Client: The target is a bacterial putative restriction endonuclease domain-containing protein: MEEKLLKPPLVVFEVISPSTREKDEKLKKEIYEREGISYLVLVYPDLKKAKIYRLTDNGYRKIFDAVKDKFAFELQGCAVELDFSQVWV

The starting minibinder is: QKDYRMYLRFHFTVRKGKNTVEFEYDAKVFNDDDDDSDALGLTMEKENGKDVLRFERLDSDNKESEVTFPQ

Predicted starting complex, target first:
């Protein structure tokens, strides 16, 4: 009946526009680090590229640049694989 | 009228133990003058003793895509 408050996400995908690229990257990383989000994926549709960050004790560390690659997120006992070759339609 | 300028196709393959589930979501990317990004998220929660994985937009009115897999 009522909308349920959802848990914070384990992975966030931010779709970045060219006009706000620097601002979004810096600000969003700070926000999601503070919220403890395990993975941050910055998605650049105009470049057909994604940057994948994993949260560490020292903040986000970029662990992958994805263009047409497969990448598996490790989430609470499961592997969630995304094939980036299929993303850029 | 506001139209989307493209879409991104998210095809996920989810593995947990011996179980494999696939799902797909086409995320529209809109032309927004004042909106600096679209955000989507993968969320995992327990519902009725089962893990539920959702992929949904975070920026406004939620649109849900979900898959349930057995323990």
């Amino acid at each position: 009946m009522e909308e349920k408050l959802l848990k914070p996400p384990l992975v966030v995908f931010e779709v970045i526009s060219p006009s706000t690229r620097e601002k979004d990257e810096k600000l969003k990383k700070e926000i999601y680090e503070r919220e403890g989000i395990s993975y941050l994926v910055l998605v650049y549709p105009d470049l057909k590229k994604a940057k994948i960050y994993r949260l560490t004790d020292n903040g986000y560390r970029k662990i992958f640049d994805a263009v047409k690659d497969k990448f598996a997120f490790e989430l609470q006992g499961c592997a969630v694989e995304l094939d980036f070759s299929q993303v850029w339609v | 009228q506001k139209d989307y300028r493209m879409y991104l196709r998210f095809h996920f393959t989810v593995r947990k133990g011996k179980n494999t589930v696939e799902f797909e979501y086409d995320a529209k990317v809109f032309n927004d003058d004042d909106d600096d990004s679209d955000a989507l998220g993968l969320t995992m929660e327990k519902e009725n003793g089962k893990d539920v994985l959702r992929f949904e937009r975070l920026d406004s009115d939620n649109k849900e895509s979900e898959v349930t897999f057995p323990q």

All structures and binding outcomes here are predictions, untested by experiment.

Binder Leu8 touches target Val15, Pro45, Val87 and Trp88. Will Leu8 to Trp, with Arg9 to Trp, Val29 to Ala and Ala39 to Phe, strengthen binding?

Consultant: No, predicted binding is far weaker. Binder Trp8 reaches target Val43 but loses Pro45 and Trp88, while binder position 9 loses its backbone hydrogen bond to target Val87. The tryptophans may be too bulky.

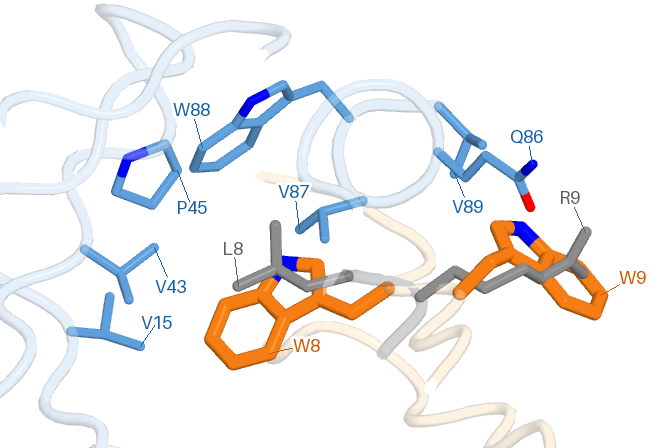
Leu8 to Trp and Arg9 to Trp near target Val87, with old side chains gray, new ones orange and target residues blue. Here and below, any dashes link polar atoms that lie close in one sampled model; the text goes by what most predictions agree on, which may be fewer bonds.

Client: Binder Leu40 and Leu42 pair with the target backbone at Phe13, Leu10 and Val11. Would dropping Leu40 to Pro with Leu42 to Phe mean missing a better binder?

Consultant: No, predicted binding declines. Binder Phe42 adds target Leu75 and Val80, but binder Asp38 loses its backbone bond to target Val15. Proline may distort the strand.

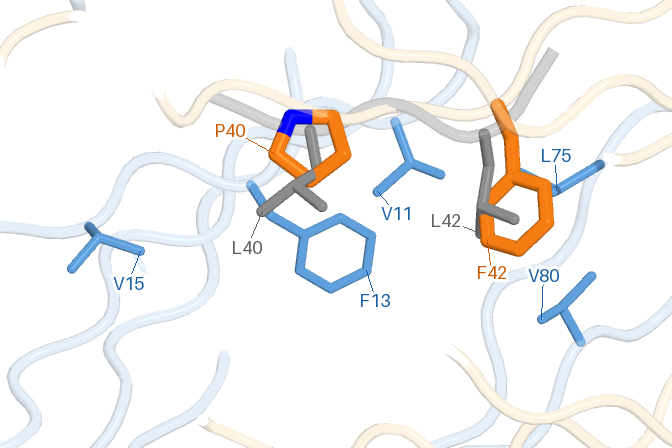
Leu40 to Pro and Leu42 to Phe near target Val11 and Phe13.

Client: Binder Val29 touches target Val15; binder Lys2 has no stable partner. Would Lys2 to Arg with Val29 to Ile outcompete the parent?

Consultant: Plausibly not; they are modelled as evenly matched. Isoleucine, similarly branched and nonpolar, keeps that contact.

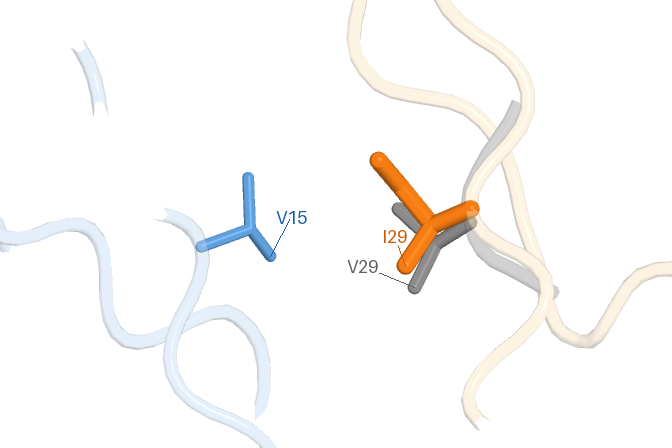
Val29 to Ile beside target Val15.

Client: Binder Ser37 hydrogen-bonds to target Glu14, and binder Leu42 rests against target Val11 and Phe13. Are Ser37 to Leu, Asp38 to Thr, Leu40 to Phe and Leu42 to Gln favorable together?

Consultant: No, the prediction is unfavorable. Backbone pairing survives, but both interactions you name disappear. Polar glutamine probably suits that greasy patch poorly.

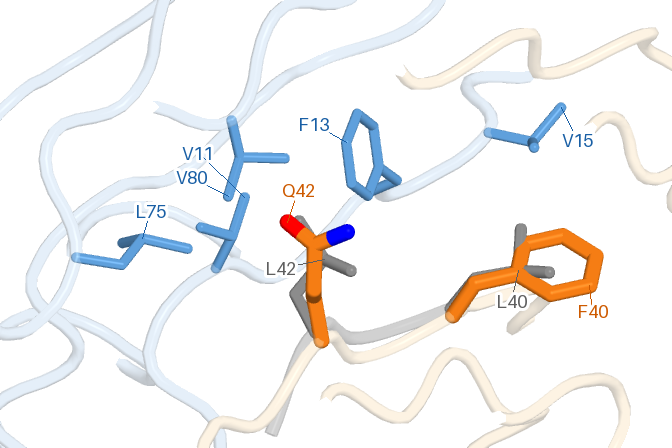
Leu42 to Gln and Leu40 to Phe near target Val11 and Phe13.

Client: Binder Ala39 and Thr43 graze target Glu14 and Pro9, respectively. Would Ala39 to Thr with Thr43 to Ser help or hurt?

Consultant: Neither, in the predictions. Binder Thr39 gains a hydrogen bond to target Glu14, perhaps merely replacing one to water.

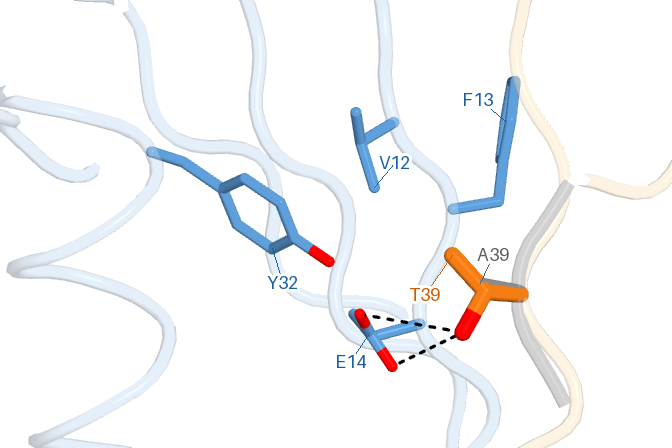
Ala39 to Thr beside target Glu14.

Client: Binder Asp38 pairs with target Val15. Sort Arg9 to Tyr, Asp38 to Phe, Ala39 to Ser and Leu42 to Gln, together: stronger, weaker or unchanged?

Consultant: Much weaker, as modelled. The binder shifts, its Phe38 pairing with target Phe13 in place of its Leu40, and its Gln42 with target Leu75. Losing a nonpolar anchor may let the strand slip.

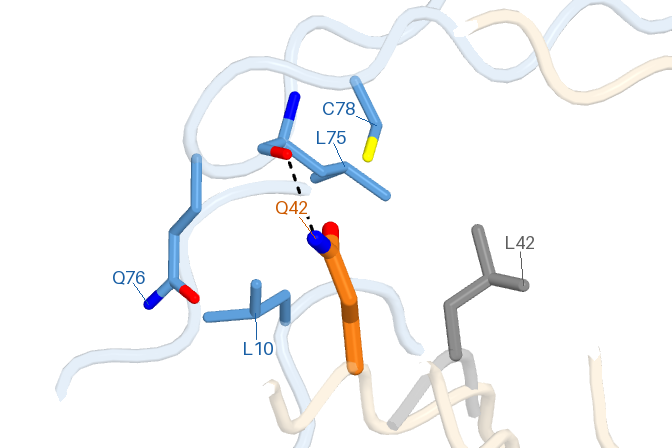
Leu42 to Gln near target Leu75, with the parent overlaid on the new pose.

Client: Binder Arg9 and Glu45 lean on target Val89 and Lys7, respectively. Will Arg9 to Lys with Glu45 to Ile engage the target more strongly?

Consultant: No, expect about the same strength. The target's Lys7 contact persists, and its lost Val89 contact seems dispensable.

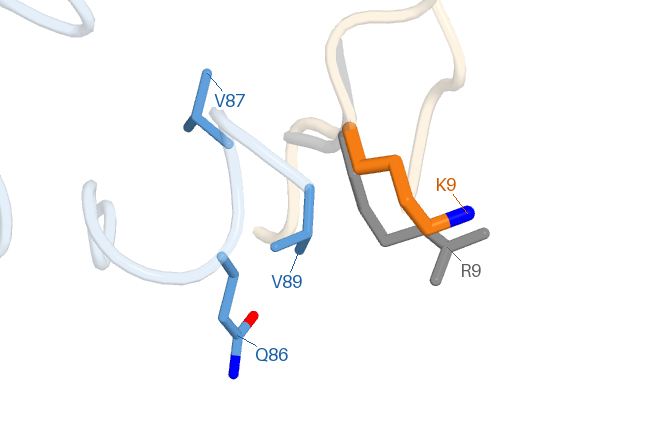
Arg9 to Lys near target Val87 and Val89.

Client: Binder Val14 touches target Val80. I'm tempted to drop the mutant combining Val14 to Ala, Asp38 to Asn, Ala39 to Thr and Ser60 to Asp. Would I miss a better binder?

Consultant: Yes, it is predicted to bind better and becomes the parent. Binder Ala14 keeps that contact, and binder Thr39 hydrogen-bonds to target Glu14. Neutralizing binder position 38 near this acid might help, but no mutation is isolated.

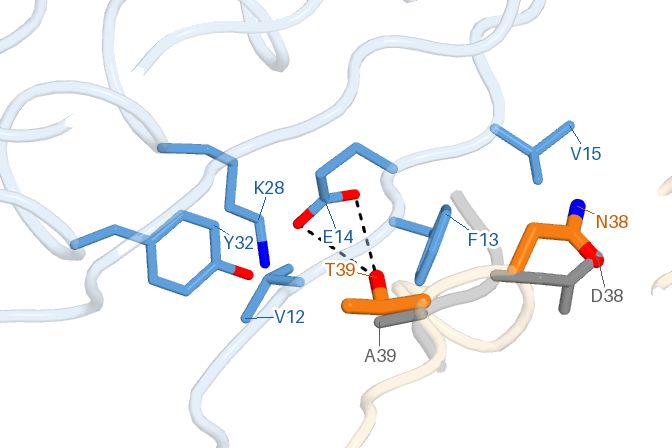
Ala39 to Thr and Asp38 to Asn near target Glu14 and Val15.

Client: Binder Leu8 retains its original partners, and binder Glu45 now skims target Lys7. Would Leu8 to Val with Glu45 to Lys outcompete this parent?

Consultant: No, it is expected to lose. Binder Val8 gives up target Val15 and Trp88, probably because valine is too short.

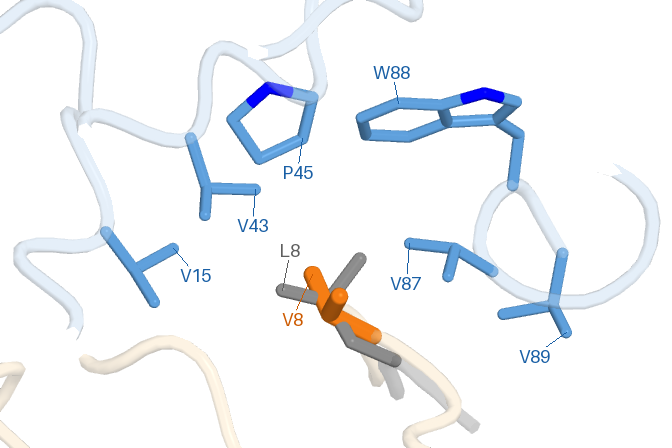
Leu8 to Val near target Val15 and Trp88.

Client: Binder Phe12 nestles against target Phe13, Val80 and Leu82. Is combining Leu8 to Val, Arg9 to Tyr, Phe12 to Gly and Glu45 to Gln favorable?

Consultant: No, it is computed to be very unfavorable. Binder positions 8 and 12 nearly lose contact, and the backbone bond to target Val87 goes. Stripping nonpolar bulk likely loosens the binder's first strand.

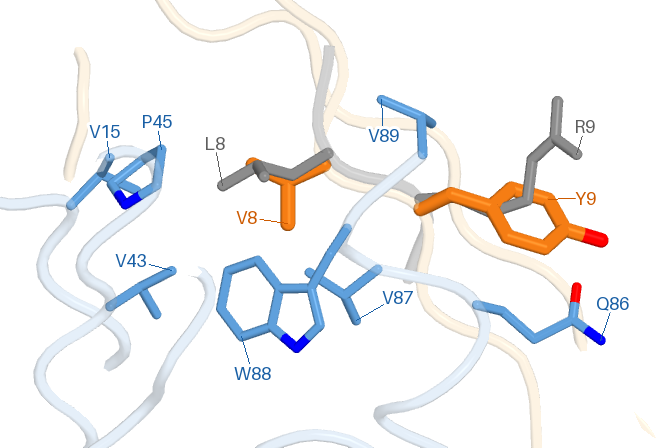
Leu8 to Val and Arg9 to Tyr near target Gln86 and Val87.

Client: Binder Leu53 touches target Val80. Would Glu45 to Val with Leu53 to Lys help or hurt?

Consultant: Hurt, by prediction. Binder Lys53 meets target Cys78 instead, while binder Met44 and Phe69 lose that cysteine. A charge may unsettle this nonpolar cluster.

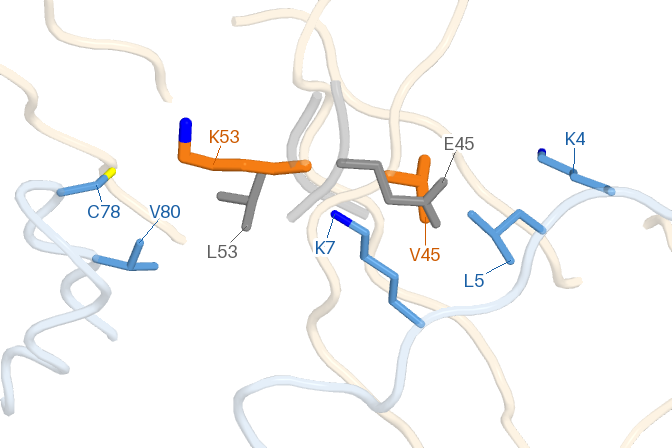
Leu53 to Lys and Glu45 to Val with target Lys7, Cys78 and Val80.

Client: Binder Ala14, Val29 and Asp33 contact target Val80, Val15 and Ser19, respectively. Sort Ala14 to Asp, Val29 to Asp, Asp33 to Tyr and Lys63 to Met, together: stronger, weaker or unchanged?

Consultant: Far weaker, as predicted. All three contacts fade or vanish. Aspartates are costly to bury, which probably makes them poor partners for valines.

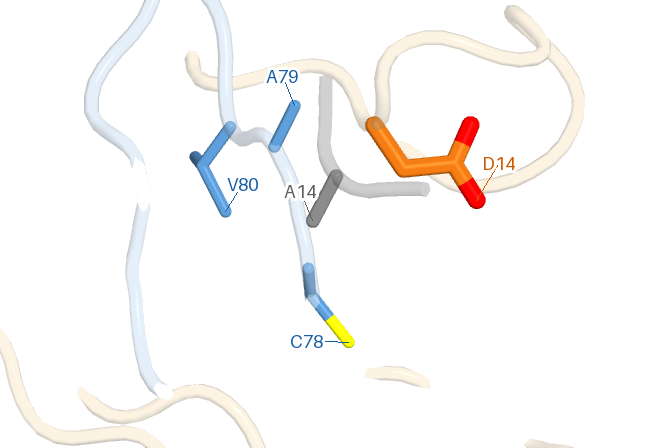
Ala14 to Asp near target Ala79 and Val80.

Client: Binder Arg5 brushes target Pro45, which binder Leu8 also contacts. Will Arg5 to His with Leu8 to Tyr engage the target more strongly?

Consultant: No, expect much weaker binding. Binder Tyr8 loses target Val15 and Trp88, suggesting that a large ring with a polar tip fits badly.

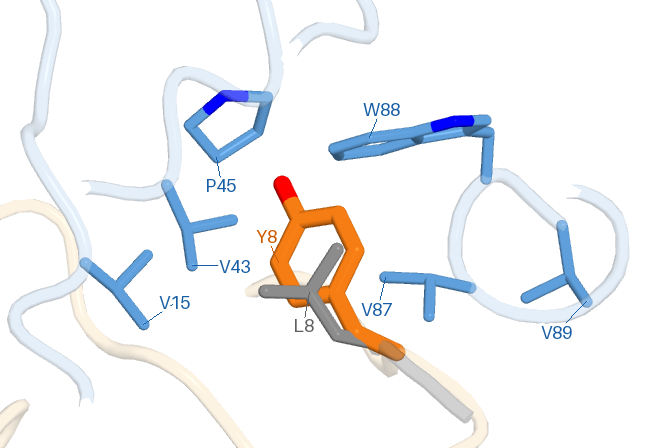
Leu8 to Tyr near target Pro45 and Val87.

Client: Binder Lys16 touches target Cys78, and binder Leu42 now meets target Val11, Leu75 and Val80. Would dropping the combination of Ala14 to Thr, Lys16 to Ser, Leu42 to Glu and Asn48 to Ser forfeit a better binder?

Consultant: No, predicted binding declines sharply. The mutant cannot be placed reliably, so its contacts are unknown. Glutamate facing a nonpolar patch is one plausible cause.

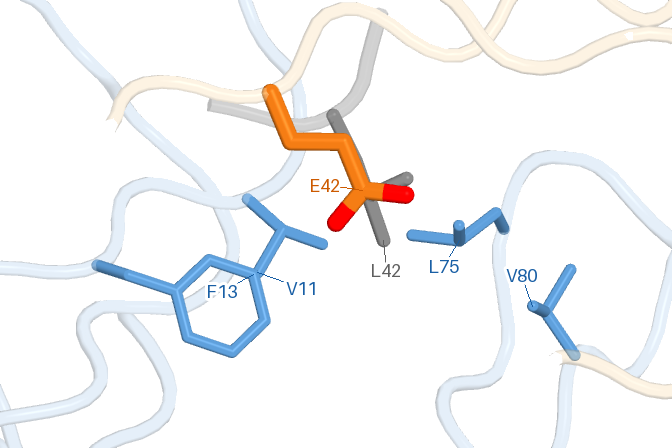
Leu42 to Glu with target Val11, Leu75 and Val80.

Client: Binder Phe10 lies against target Phe13 and Leu82. Would Leu8 to His with Phe10 to Leu outcompete the parent?

Consultant: No, it is predicted to lose heavily. Binder His8 keeps only target Pro45, binder Leu10 trades target Phe13 for Val87, and binder Arg9 loses its backbone bond. Histidine may be too polar here.

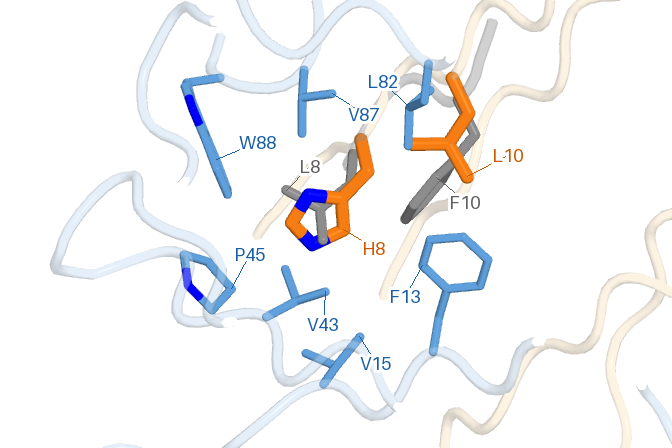
Leu8 to His and Phe10 to Leu near target Phe13, Pro45 and Leu82.

Client: Binder Met44 touches target Cys78; binder Glu56 has no lasting contact. Is Met44 to Ile with Glu56 to Arg favorable?

Consultant: Yes, predicted binding improves, and both are kept. Binder Ile44 contacts target Leu10, Leu75 and Cys78, while binder Arg56 only grazes target Leu6. Fuller nonpolar packing is a likely reason, though neither mutation appears alone.

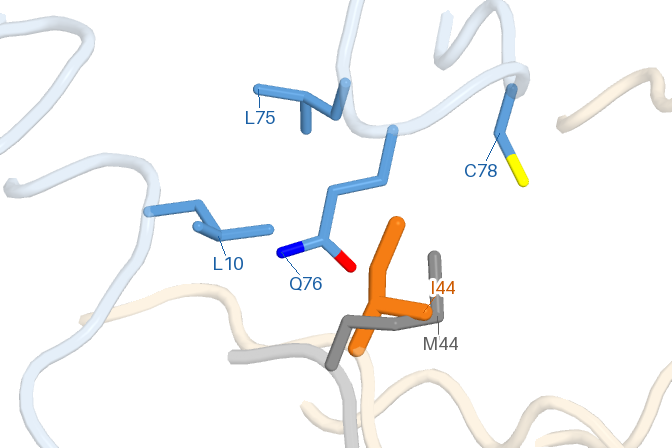
Met44 to Ile near target Leu10, Leu75 and Cys78.

Client: Which design is best overall?

Consultant: That mutant, whose interface is confidently predicted. It carries Val14 to Ala, Asp38 to Asn, Ala39 to Thr, Met44 to Ile, Glu56 to Arg and Ser60 to Asp: QKDYRMYLRFHFTARKGKNTVEFEYDAKVFNDDDDDSNTLGLTIEKENGKDVLRFRRLDDDNKESEVTFPQ

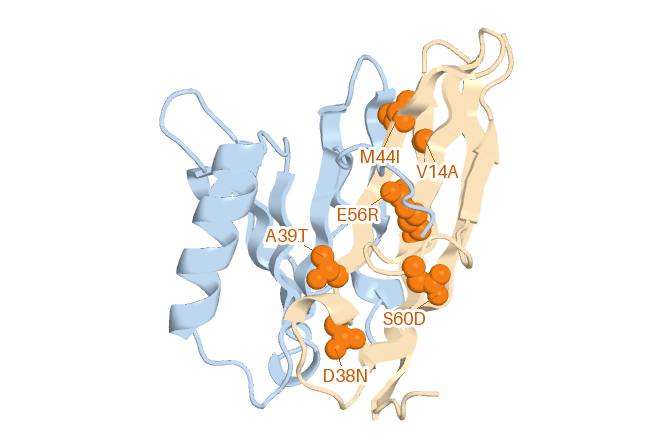
The final complex, with the target pale blue, the binder pale orange and mutated side chains as orange spheres.

Client: What does this target want from a binder?

Consultant: The predictions favor two binder strands pairing with the target backbone, one at target Ala79, Glu81 and Val87, the other at target Leu10, Val11 and Phe13, backed by well-fitted nonpolar side chains.

On the binder, that suggests leucine at 8 and 42, phenylalanine at 10 and 12, a small nonpolar residue at 14, valine or isoleucine at 29, and isoleucine at 44. Neutral polar residues at 38 and 39 suit the area around target Glu14.

Since the mutations come in groups, these preferences are inferences. They argue against shrinking binder position 8 or giving it a ring, proline at 40, polar residues at 42, and charges at 14, 29 or 53.